The target is DNA polymerase III subunit delta from Paracoccaceae.

Target sequence: MTLSHPGLATLRRPGLLMQAARHGLAHYRRARLLPRLLGGETRPERALPRLIEAEARLEETRLRGDAAYSIPAHVEMLVALLAEARLAAGRPVG

Starting nanobody, numbered sequentially along the chain: EVQLVESGGGLVQTGDSLRLSCAASGSDISEYLSAWFRQAPGKQRELVARVDGGGRTNYADFAKVRFTISRDTAKQTVYLQMSSLRPEDTAVYYCAVVTDYDLYWGQGTQVTVSS

Here is the predicted structure of the unmutated complex.
Amino acid sequence: MTLSHPGLATLRRPGLLMQAARHGLAHYRRARLLPRLLGGETRPERALPRLIEAEARLEETRLRGDAAYSIPAHVEMLVALLAEARLAAGRPVG
Amino acid sequence: EVQLVESGGGLVQTGDSLRLSCAASGSDISEYLSAWFRQAPGKQRELVARVDGGGRTNYADFAKVRFTISRDTAKQTVYLQMSSLRPEDTAVYYCAVVTDYDLYWGQGTQVTVSS
Repeated sequence: MTLSHPGLATLRRPGLLMQAARHGLAHYRRARLLPRLLGGETRPERALPRLIEAEARLEETRLRGDAAYSIPAHVEMLVALLAEARLAAGRPVG
Repeated sequence: EVQLVESGGGLVQTGDSLRLSCAASGSDISEYLSAWFRQAPGKQRELVARVDGGGRTNYADFAKVRFTISRDTAKQTVYLQMSSLRPEDTAVYYCAVVTDYDLYWGQGTQVTVSS
């Protein structure tokens, strides 16, 4: 049984979720994934804030135990988020 | 790892200014994206402003004129200077940092603007 402060639980994603996202970075295909996640938006300066907003919404559904919450969908969002942050900074993905 | 602590929120009146601070500890955040988001009751969290590792800034439309994001790398602190505050700016303000490997959020600081 995991004992955690409510604030700490909301500040961090589960470690296994983040590990899955990090592994997915090597296979990130921007042209395939990003338009699906954002409904067509792919410009880097607009994509990243929307990914952060969308990821935050997914996390809220995870914490509420929403029946529609999908671990694979959350992993994909985190992969795109981490990858786009690296690309915006001029750093390699993978 | 990074820990983020927001401060500087409070109750103010319309027209006032506030400066929010987001202190980062753990790892150096200078090369990474830092951002401020806000969430009003019943609304979705929304971008206010962001600054990337190169110092390039971007603002939501509502924030372009009245808010300024900045970063002090020596102090590892991200600031949001807010001026001409209005009741619609009432929200919890969250700091976020996206590194190469992780996404970090602070617990938020409440800003309440009374008329």

Nothing here was measured in a lab: both the structures and the verdict on each change are computed predictions.

What happens when the nanobody takes Arg50Lys in its CDR2 loop and Asp102Asn in CDR3? Predicted binding is about the same, so the starting design remains the incumbent, the best so far. Lys50 still rests against the target's Pro49 but gives up arginine's contact with target Glu45, including a hydrogen bond to its backbone. Asn102 trades a salt bridge with target Arg22 for glancing contacts. Neither polar link seems essential in this design.

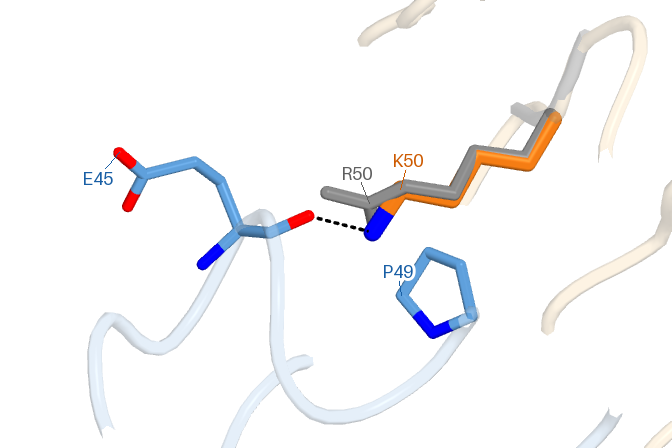
Arg50Lys is shown near target Glu45 and Pro49, with the old side chain gray, the new one orange and target residues blue. In every panel, a dashed line is a polar contact in that particular model; a bond that most other predictions lack is treated as absent in the text.

How does Tyr32Glu, in CDR1, fare? It is predicted to bind far more weakly. Tyr32 lies against the target's Arg91, and with glutamate there the nanobody cannot be placed with confidence. An acid might look like a natural partner for arginine, but the result suggests that the broad aromatic ring offers something a charge cannot replace.

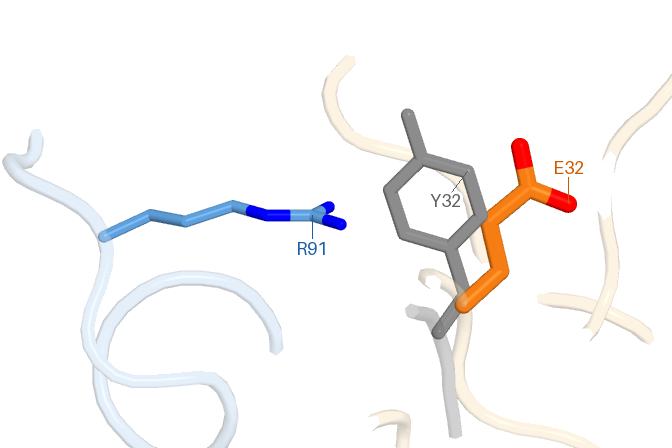
Tyr32Glu is shown beside target Arg91.

What about Arg50Trp and Thr57Ile in CDR2, together with Tyr101Asp in CDR3? This variant comes out ahead in the prediction and becomes the incumbent. Trp50 loses the hydrogen bond to target Glu45 but lies against that residue, Leu48 and Pro49, a largely nonpolar patch. Asp101 keeps tyrosine's backbone hydrogen bond to target Arg22 and brings negative charge to an arginine-rich area. Position 57 makes no steady contact before or after. Elsewhere, binder Glu31 gains a salt bridge with target Arg91, and binder Asp52 meets target Ala88. The gain cannot be assigned to any one substitution.

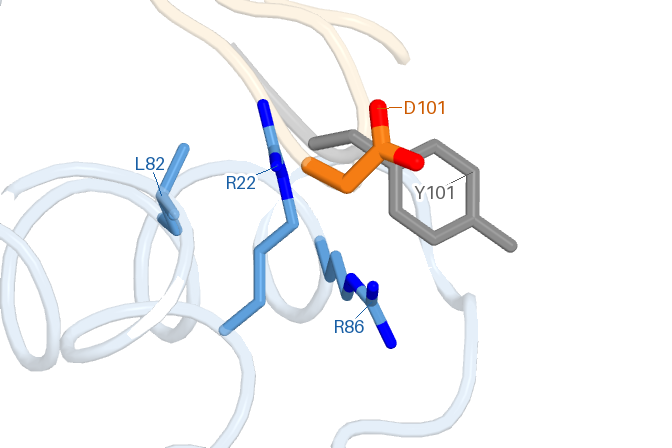
Tyr101Asp is shown with target Arg22, Leu82 and Arg86.

What comes of pairing Leu33Gly in CDR1 with Tyr104Phe in CDR3? The pair is predicted to boost binding, and both are carried forward. Glycine gives up leucine's contacts with target Leu48 and Ile52, while Phe104 leans on target Arg12 as tyrosine did. A new hydrogen bond joins the backbones of binder Gly54 and target Ala88. Perhaps removing bulk lets the neighboring loop settle, though this variant alone cannot separate the two changes.

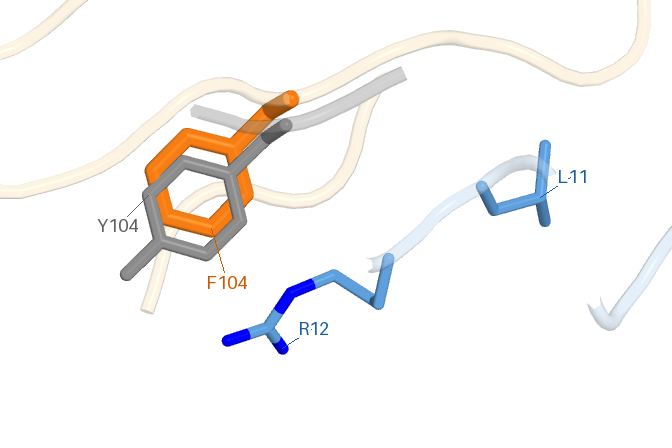
Tyr104Phe is shown next to target Leu11 and Arg12.

How does CDR3 respond to Asp100Pro and Asp101His? The variant falls far behind in the prediction. Both positions keep their backbone hydrogen bonds, but Asp100's salt bridge to target Arg91 disappears, and Asp101's salt bridge to target Arg86 becomes a hydrogen bond from histidine. Binder Glu31 and Tyr32 also lose hold of Arg91. The two acids may help arrange these arginines for both loops, although proline's rigidity could also contribute.

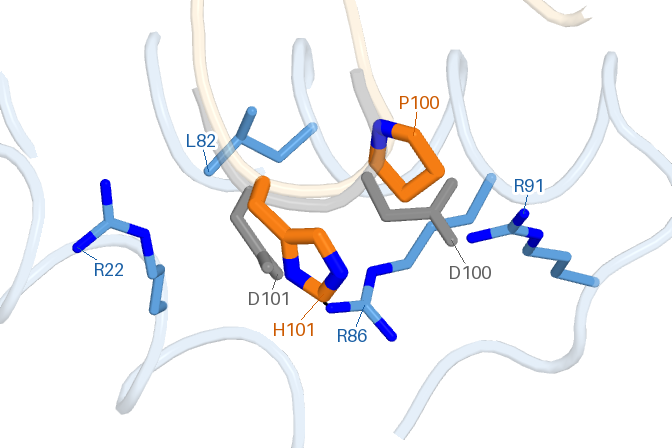
Asp100Pro and Asp101His are shown among target Arg22, Leu82, Arg86 and Arg91.

What if Phe104Tyr puts the hydroxyl back on that CDR3 ring? Predicted binding hardly moves, and the incumbent keeps Phe104. Either ring sits against target Arg12, and an added contact between binder Trp105 and target Thr10 brings no clear benefit. Since the hydroxyl matters so little, the earlier paired gain probably came from Leu33Gly, even though that substitution removed contacts.

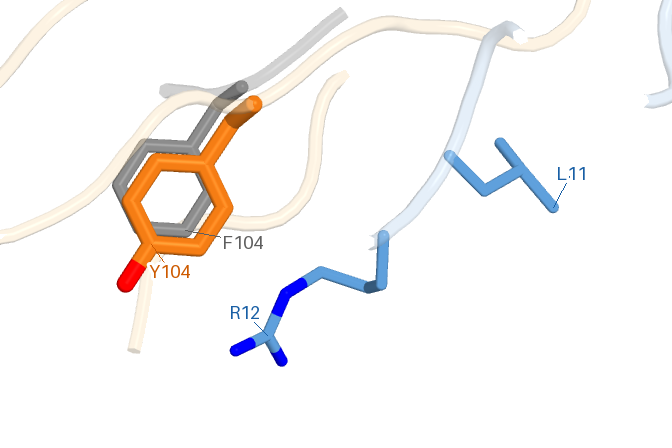
Phe104Tyr is shown with target Leu11 and Arg12.

Where do Asp102Arg and Leu103Phe, both in CDR3, leave the design? They are predicted to diminish binding sharply, and no reliable bound arrangement emerges. In the incumbent, Asp102 forms salt bridges with target Arg12 and Arg22, so an arginine would face like charges. Leu103 only brushes the target, and a larger ring might not fit there. Either change could be responsible.

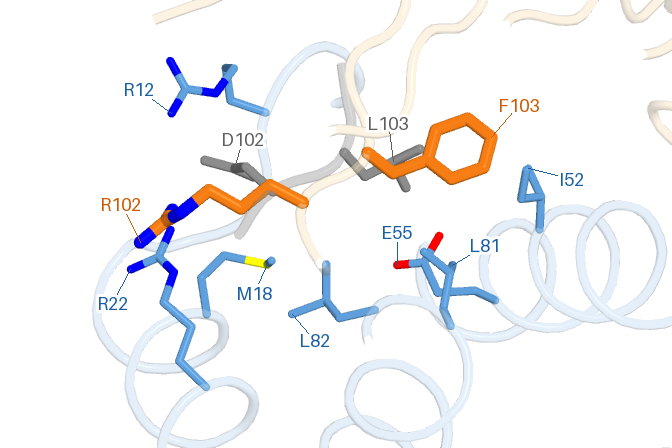
Leu103Phe and Asp102Arg are laid onto the earlier design's pose, near target residues including Arg12, Met18, Arg22 and Leu81.

And Asp102Leu on its own? This variant is predicted to bind much more weakly, with its position on the target left uncertain. Leucine cannot make aspartate's salt bridges to target Arg12 and Arg22. Yet asparagine was tolerated here alongside Lys50 in the starting design, so charge may not be the whole explanation: the site seems to suit a small polar side chain.

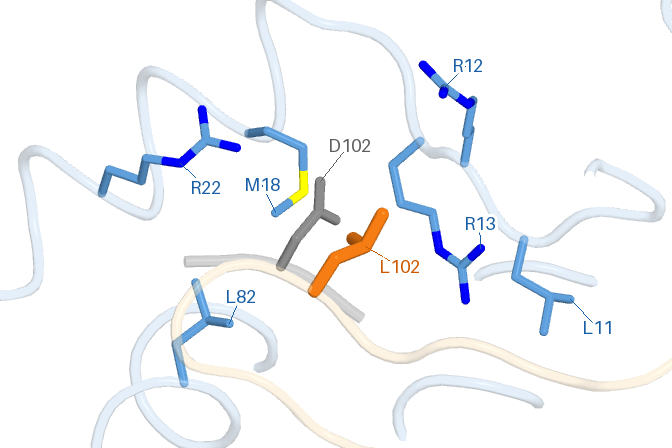
Asp102Leu is shown amid target Leu11, Arg12, Arg13, Met18, Arg22 and Leu82.

What does Trp50Met do in CDR2? It is predicted to bind more tightly, and Met50 joins the incumbent. Methionine touches the same target residues as tryptophan, Leu48, Pro49 and Ile52, so the contacts alone do not explain the gain. A slimmer, flexible side chain may follow this nonpolar helical surface more comfortably than a rigid double ring.

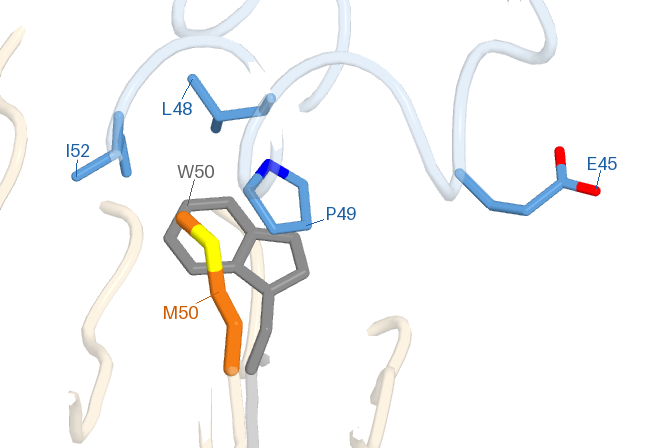
Trp50Met is shown against target Glu45, Leu48, Pro49 and Ile52.

What if Met50Arg and Asp101Tyr restore two starting residues? The variant comes out far behind in the prediction and has no trustworthy placement. It puts a charge where methionine met target Leu48, Pro49 and Ile52, and removes the acid that paired with target Arg86. Both residues were compatible with the starting complex, so their cost may depend on intervening changes such as Leu33Gly.

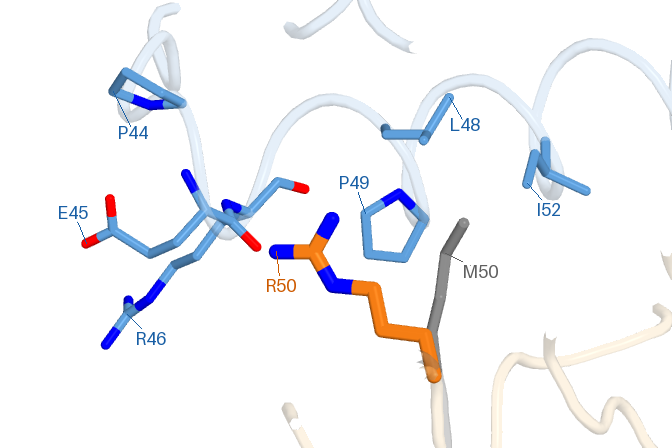
Met50Arg is overlaid on the earlier design's pose, with target residues including Glu45, Leu48, Pro49 and Ile52.

How does Gly53Arg, in CDR2, turn out? It is predicted to diminish binding greatly. Gly53 only grazes target Ala88 and Ala89, and the arginine variant yields no convincing complex. A long, positive side chain may crowd this spot or be repelled by nearby target arginines, or the loop may need glycine's flexibility. Light contact does not guarantee spare room.

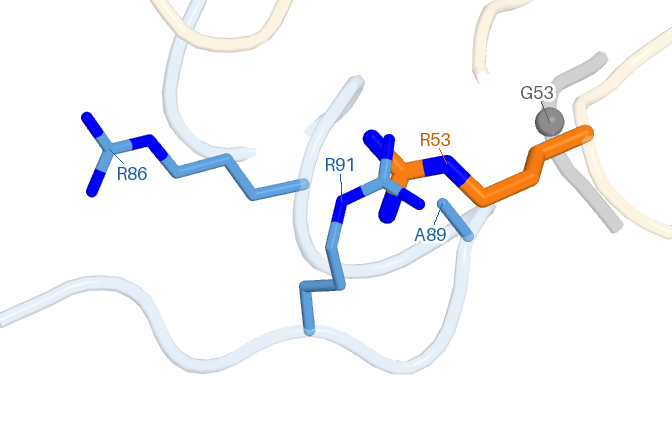
Gly53Arg is laid onto the earlier design's pose beside target Arg86, Ala89 and Arg91.

What follows from Asp52Leu in CDR2 with Asp100Gln and Asp102Ile in CDR3? Predicted binding is far weaker, and the new contacts cannot be read reliably. Three acids go at once: Asp52 rested on target Ala88, Asp100 paired with target Arg91, and Asp102 paired with target Arg22. Given the result for leucine at 102, isoleucine there might be enough to explain the loss.

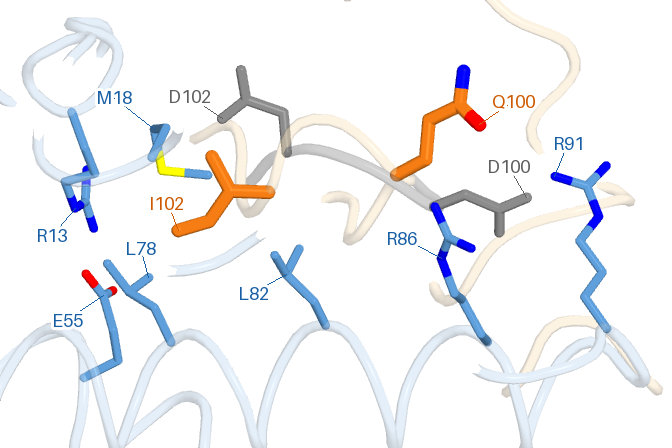
Asp102Ile and Asp100Gln are shown with target residues including Met18, Leu82, Arg86 and Arg91.

How about Asp100Val with Leu103Arg, again in CDR3? The pair lands far behind in the prediction, without a well-defined binding position. Valine cannot keep the salt bridge to target Arg91. Arginine at 103 brings a charge near target Leu11, Met18 and Leu81, which may be costly despite the nearby target Glu55. The two effects cannot be separated.

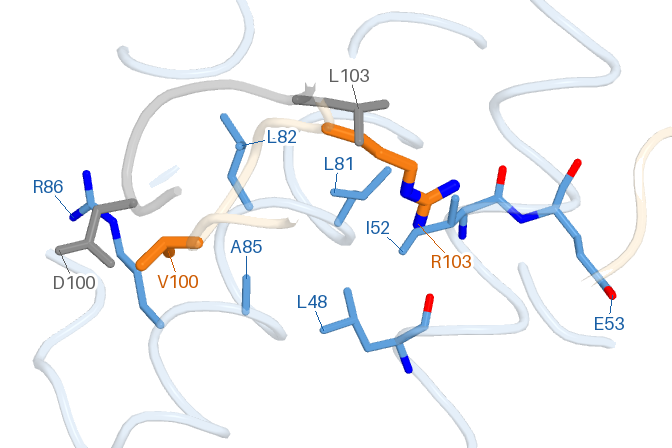
Asp100Val and Leu103Arg are overlaid on the earlier design's pose, near target residues including Ile52, Leu81, Leu82 and Arg86.

What is the effect of Asp52Asn and Arg56Ser in CDR2, plus Phe104Tyr? The prediction is roughly level, so the incumbent stays. Asn52 keeps the contact with target Ala88, and Tyr104 the one with target Arg12. Ser56 loses arginine's hydrogen bond to the Ala88 backbone and merely skims target Glu45. That bond and the charge at 52 appear dispensable, at least when changed together.

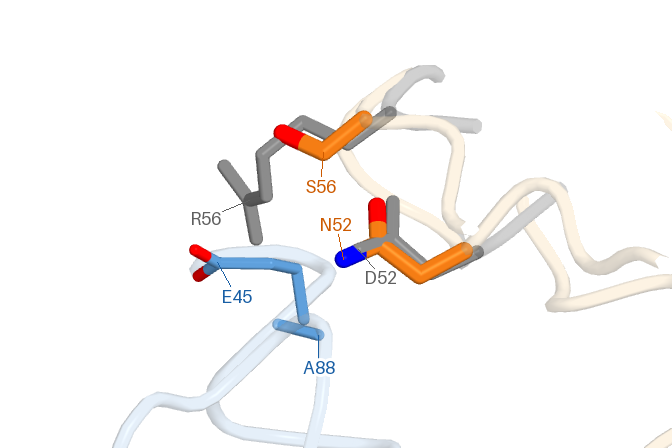
Asp52Asn and Arg56Ser are shown with target Glu45 and Ala88.

What do Glu31Tyr in CDR1 and Asp100Trp and Asp101Gly in CDR3 do together? They are predicted to diminish binding heavily, leaving the bound geometry unresolved. Glu31's backbone hydrogen bond to target Arg91 could in principle survive a substitution, but the aspartates' salt bridges to target Arg91 and Arg86 cannot. This fits the earlier loss on replacing both acids, though tryptophan's bulk or glycine's looseness may add to it.

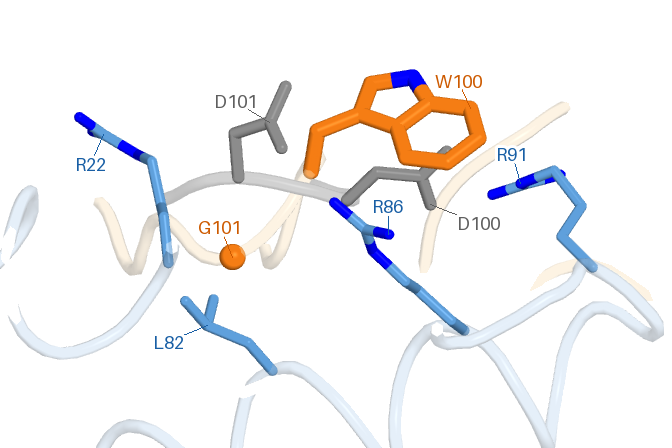
Asp100Trp and Asp101Gly are laid onto the earlier design's pose among target Arg22, Leu82, Arg86 and Arg91.

How does a variant with Gly54Leu in CDR2 and Asp102Phe and Leu103Pro in CDR3 compare? It is predicted to bind far more weakly, despite new contacts. Leu54 keeps its backbone bond to target Ala88 and nestles against Ala88, Ala89 and Gly90. Phe102 reaches target Arg13, Met18, Glu55 and Leu78, while Pro103 meets target Ile52 and Leu81. However, target Arg22 loses both its salt bridge to position 102 and its backbone hydrogen bond from Asp101, and binder Glu31 loses its bond to target Arg91. Added packing apparently does not make up for these polar links.

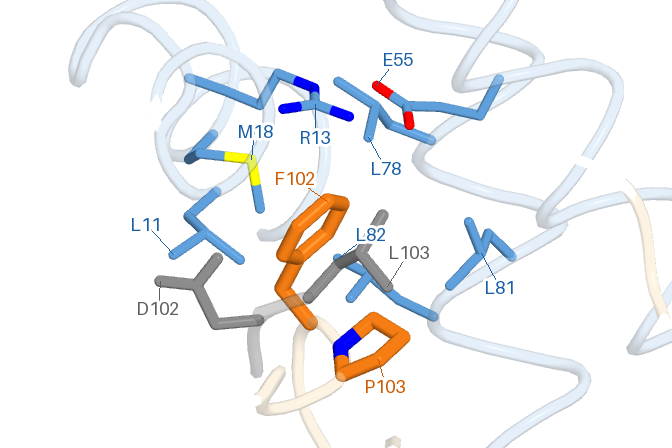
Asp102Phe and Leu103Pro are shown with target residues including Arg13, Met18, Glu55, Leu78 and Leu81.

What happens with Glu31Gly in CDR1 alongside Gly54Asp and Arg56Ser in CDR2? The variant comes out far behind in the prediction, with no dependable fit. In the incumbent, Glu31 hydrogen-bonds to target Arg91, and Gly54 and Arg56 to the backbone of target Ala88. Ser56 was tolerated in another combination, so suspicion falls more on positions 31 and 54, though neither is tested alone.

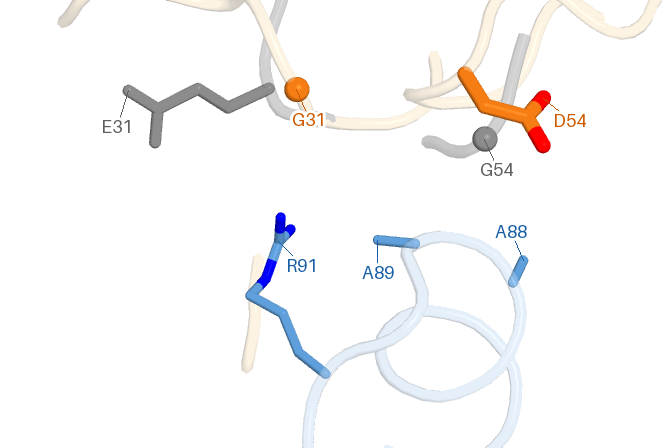
Gly54Asp and Glu31Gly are overlaid on the earlier design's pose near target Ala88, Ala89 and Arg91.

What about Asn58Tyr in CDR2 with Thr99Ser in CDR3? Binding is predicted to be much weaker, and the complex is too uncertain to show new contacts. Asn58 hydrogen-bonds to the backbone of target Glu45, where tyrosine may be too large. Thr99 has only faint contact with target Leu82 and Ala85, but its branching could help shape the loop, so it cannot be ruled out.

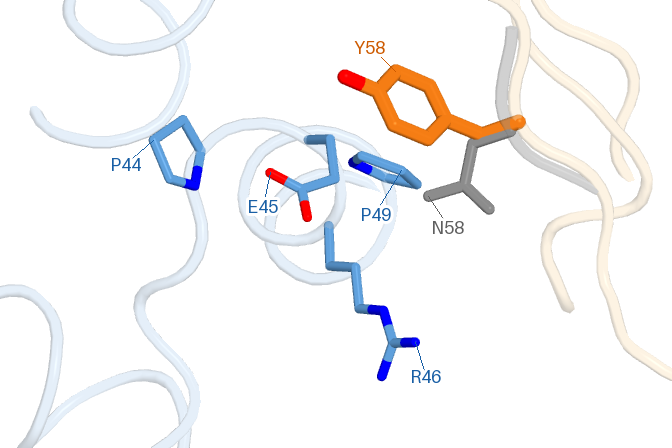
Asn58Tyr is shown beside target Pro44, Glu45, Arg46 and Pro49.

The best design overall carries Leu33Gly, Arg50Met, Thr57Ile, Tyr101Asp and Tyr104Phe. It is predicted to bind far more tightly than the start, through a confidently modelled interface.

Its sequence is: EVQLVESGGGLVQTGDSLRLSCAASGSDISEYGSAWFRQAPGKQRELVAMVDGGGRINYADFAKVRFTISRDTAKQTVYLQMSSLRPEDTAVYYCAVVTDDDLFWGQGTQVTVSS

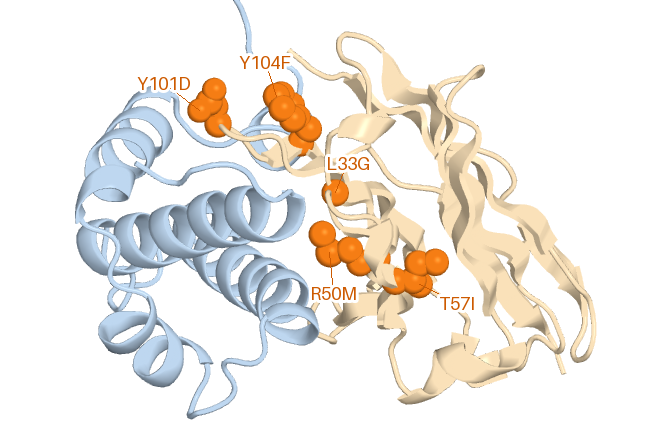
The whole final complex is shown with the target pale blue, the binder pale orange and side chains that differ from the start as orange spheres.

Against this target, the predictions favor an acidic CDR3, with aspartates at binder positions 100, 101 and 102 facing target Arg91, Arg86 and Arg22. They also favor an aromatic ring at 32 against Arg91, and a flexible nonpolar side chain at 50 against target Leu48, Pro49 and Ile52. Glycine appears to suit 33 and 53, and Gly54 and Asn58, which bond to the target's backbone, are safest left alone. The binder's framework completes the modelled interface, with Phe37, Leu47 and Trp105 packing around target Pro49 and Ile52. Position 104 accepts either phenylalanine or tyrosine, and 52 and 56 tolerate a joint change to neutral polar residues.

The predictions argue against stripping the acids from CDR3, placing a hydrophobic or positive residue at 102, trading the ring at 32 for an acid, or putting a large side chain at 53. Extra nonpolar contact is not favored when it costs the links to the target's arginines.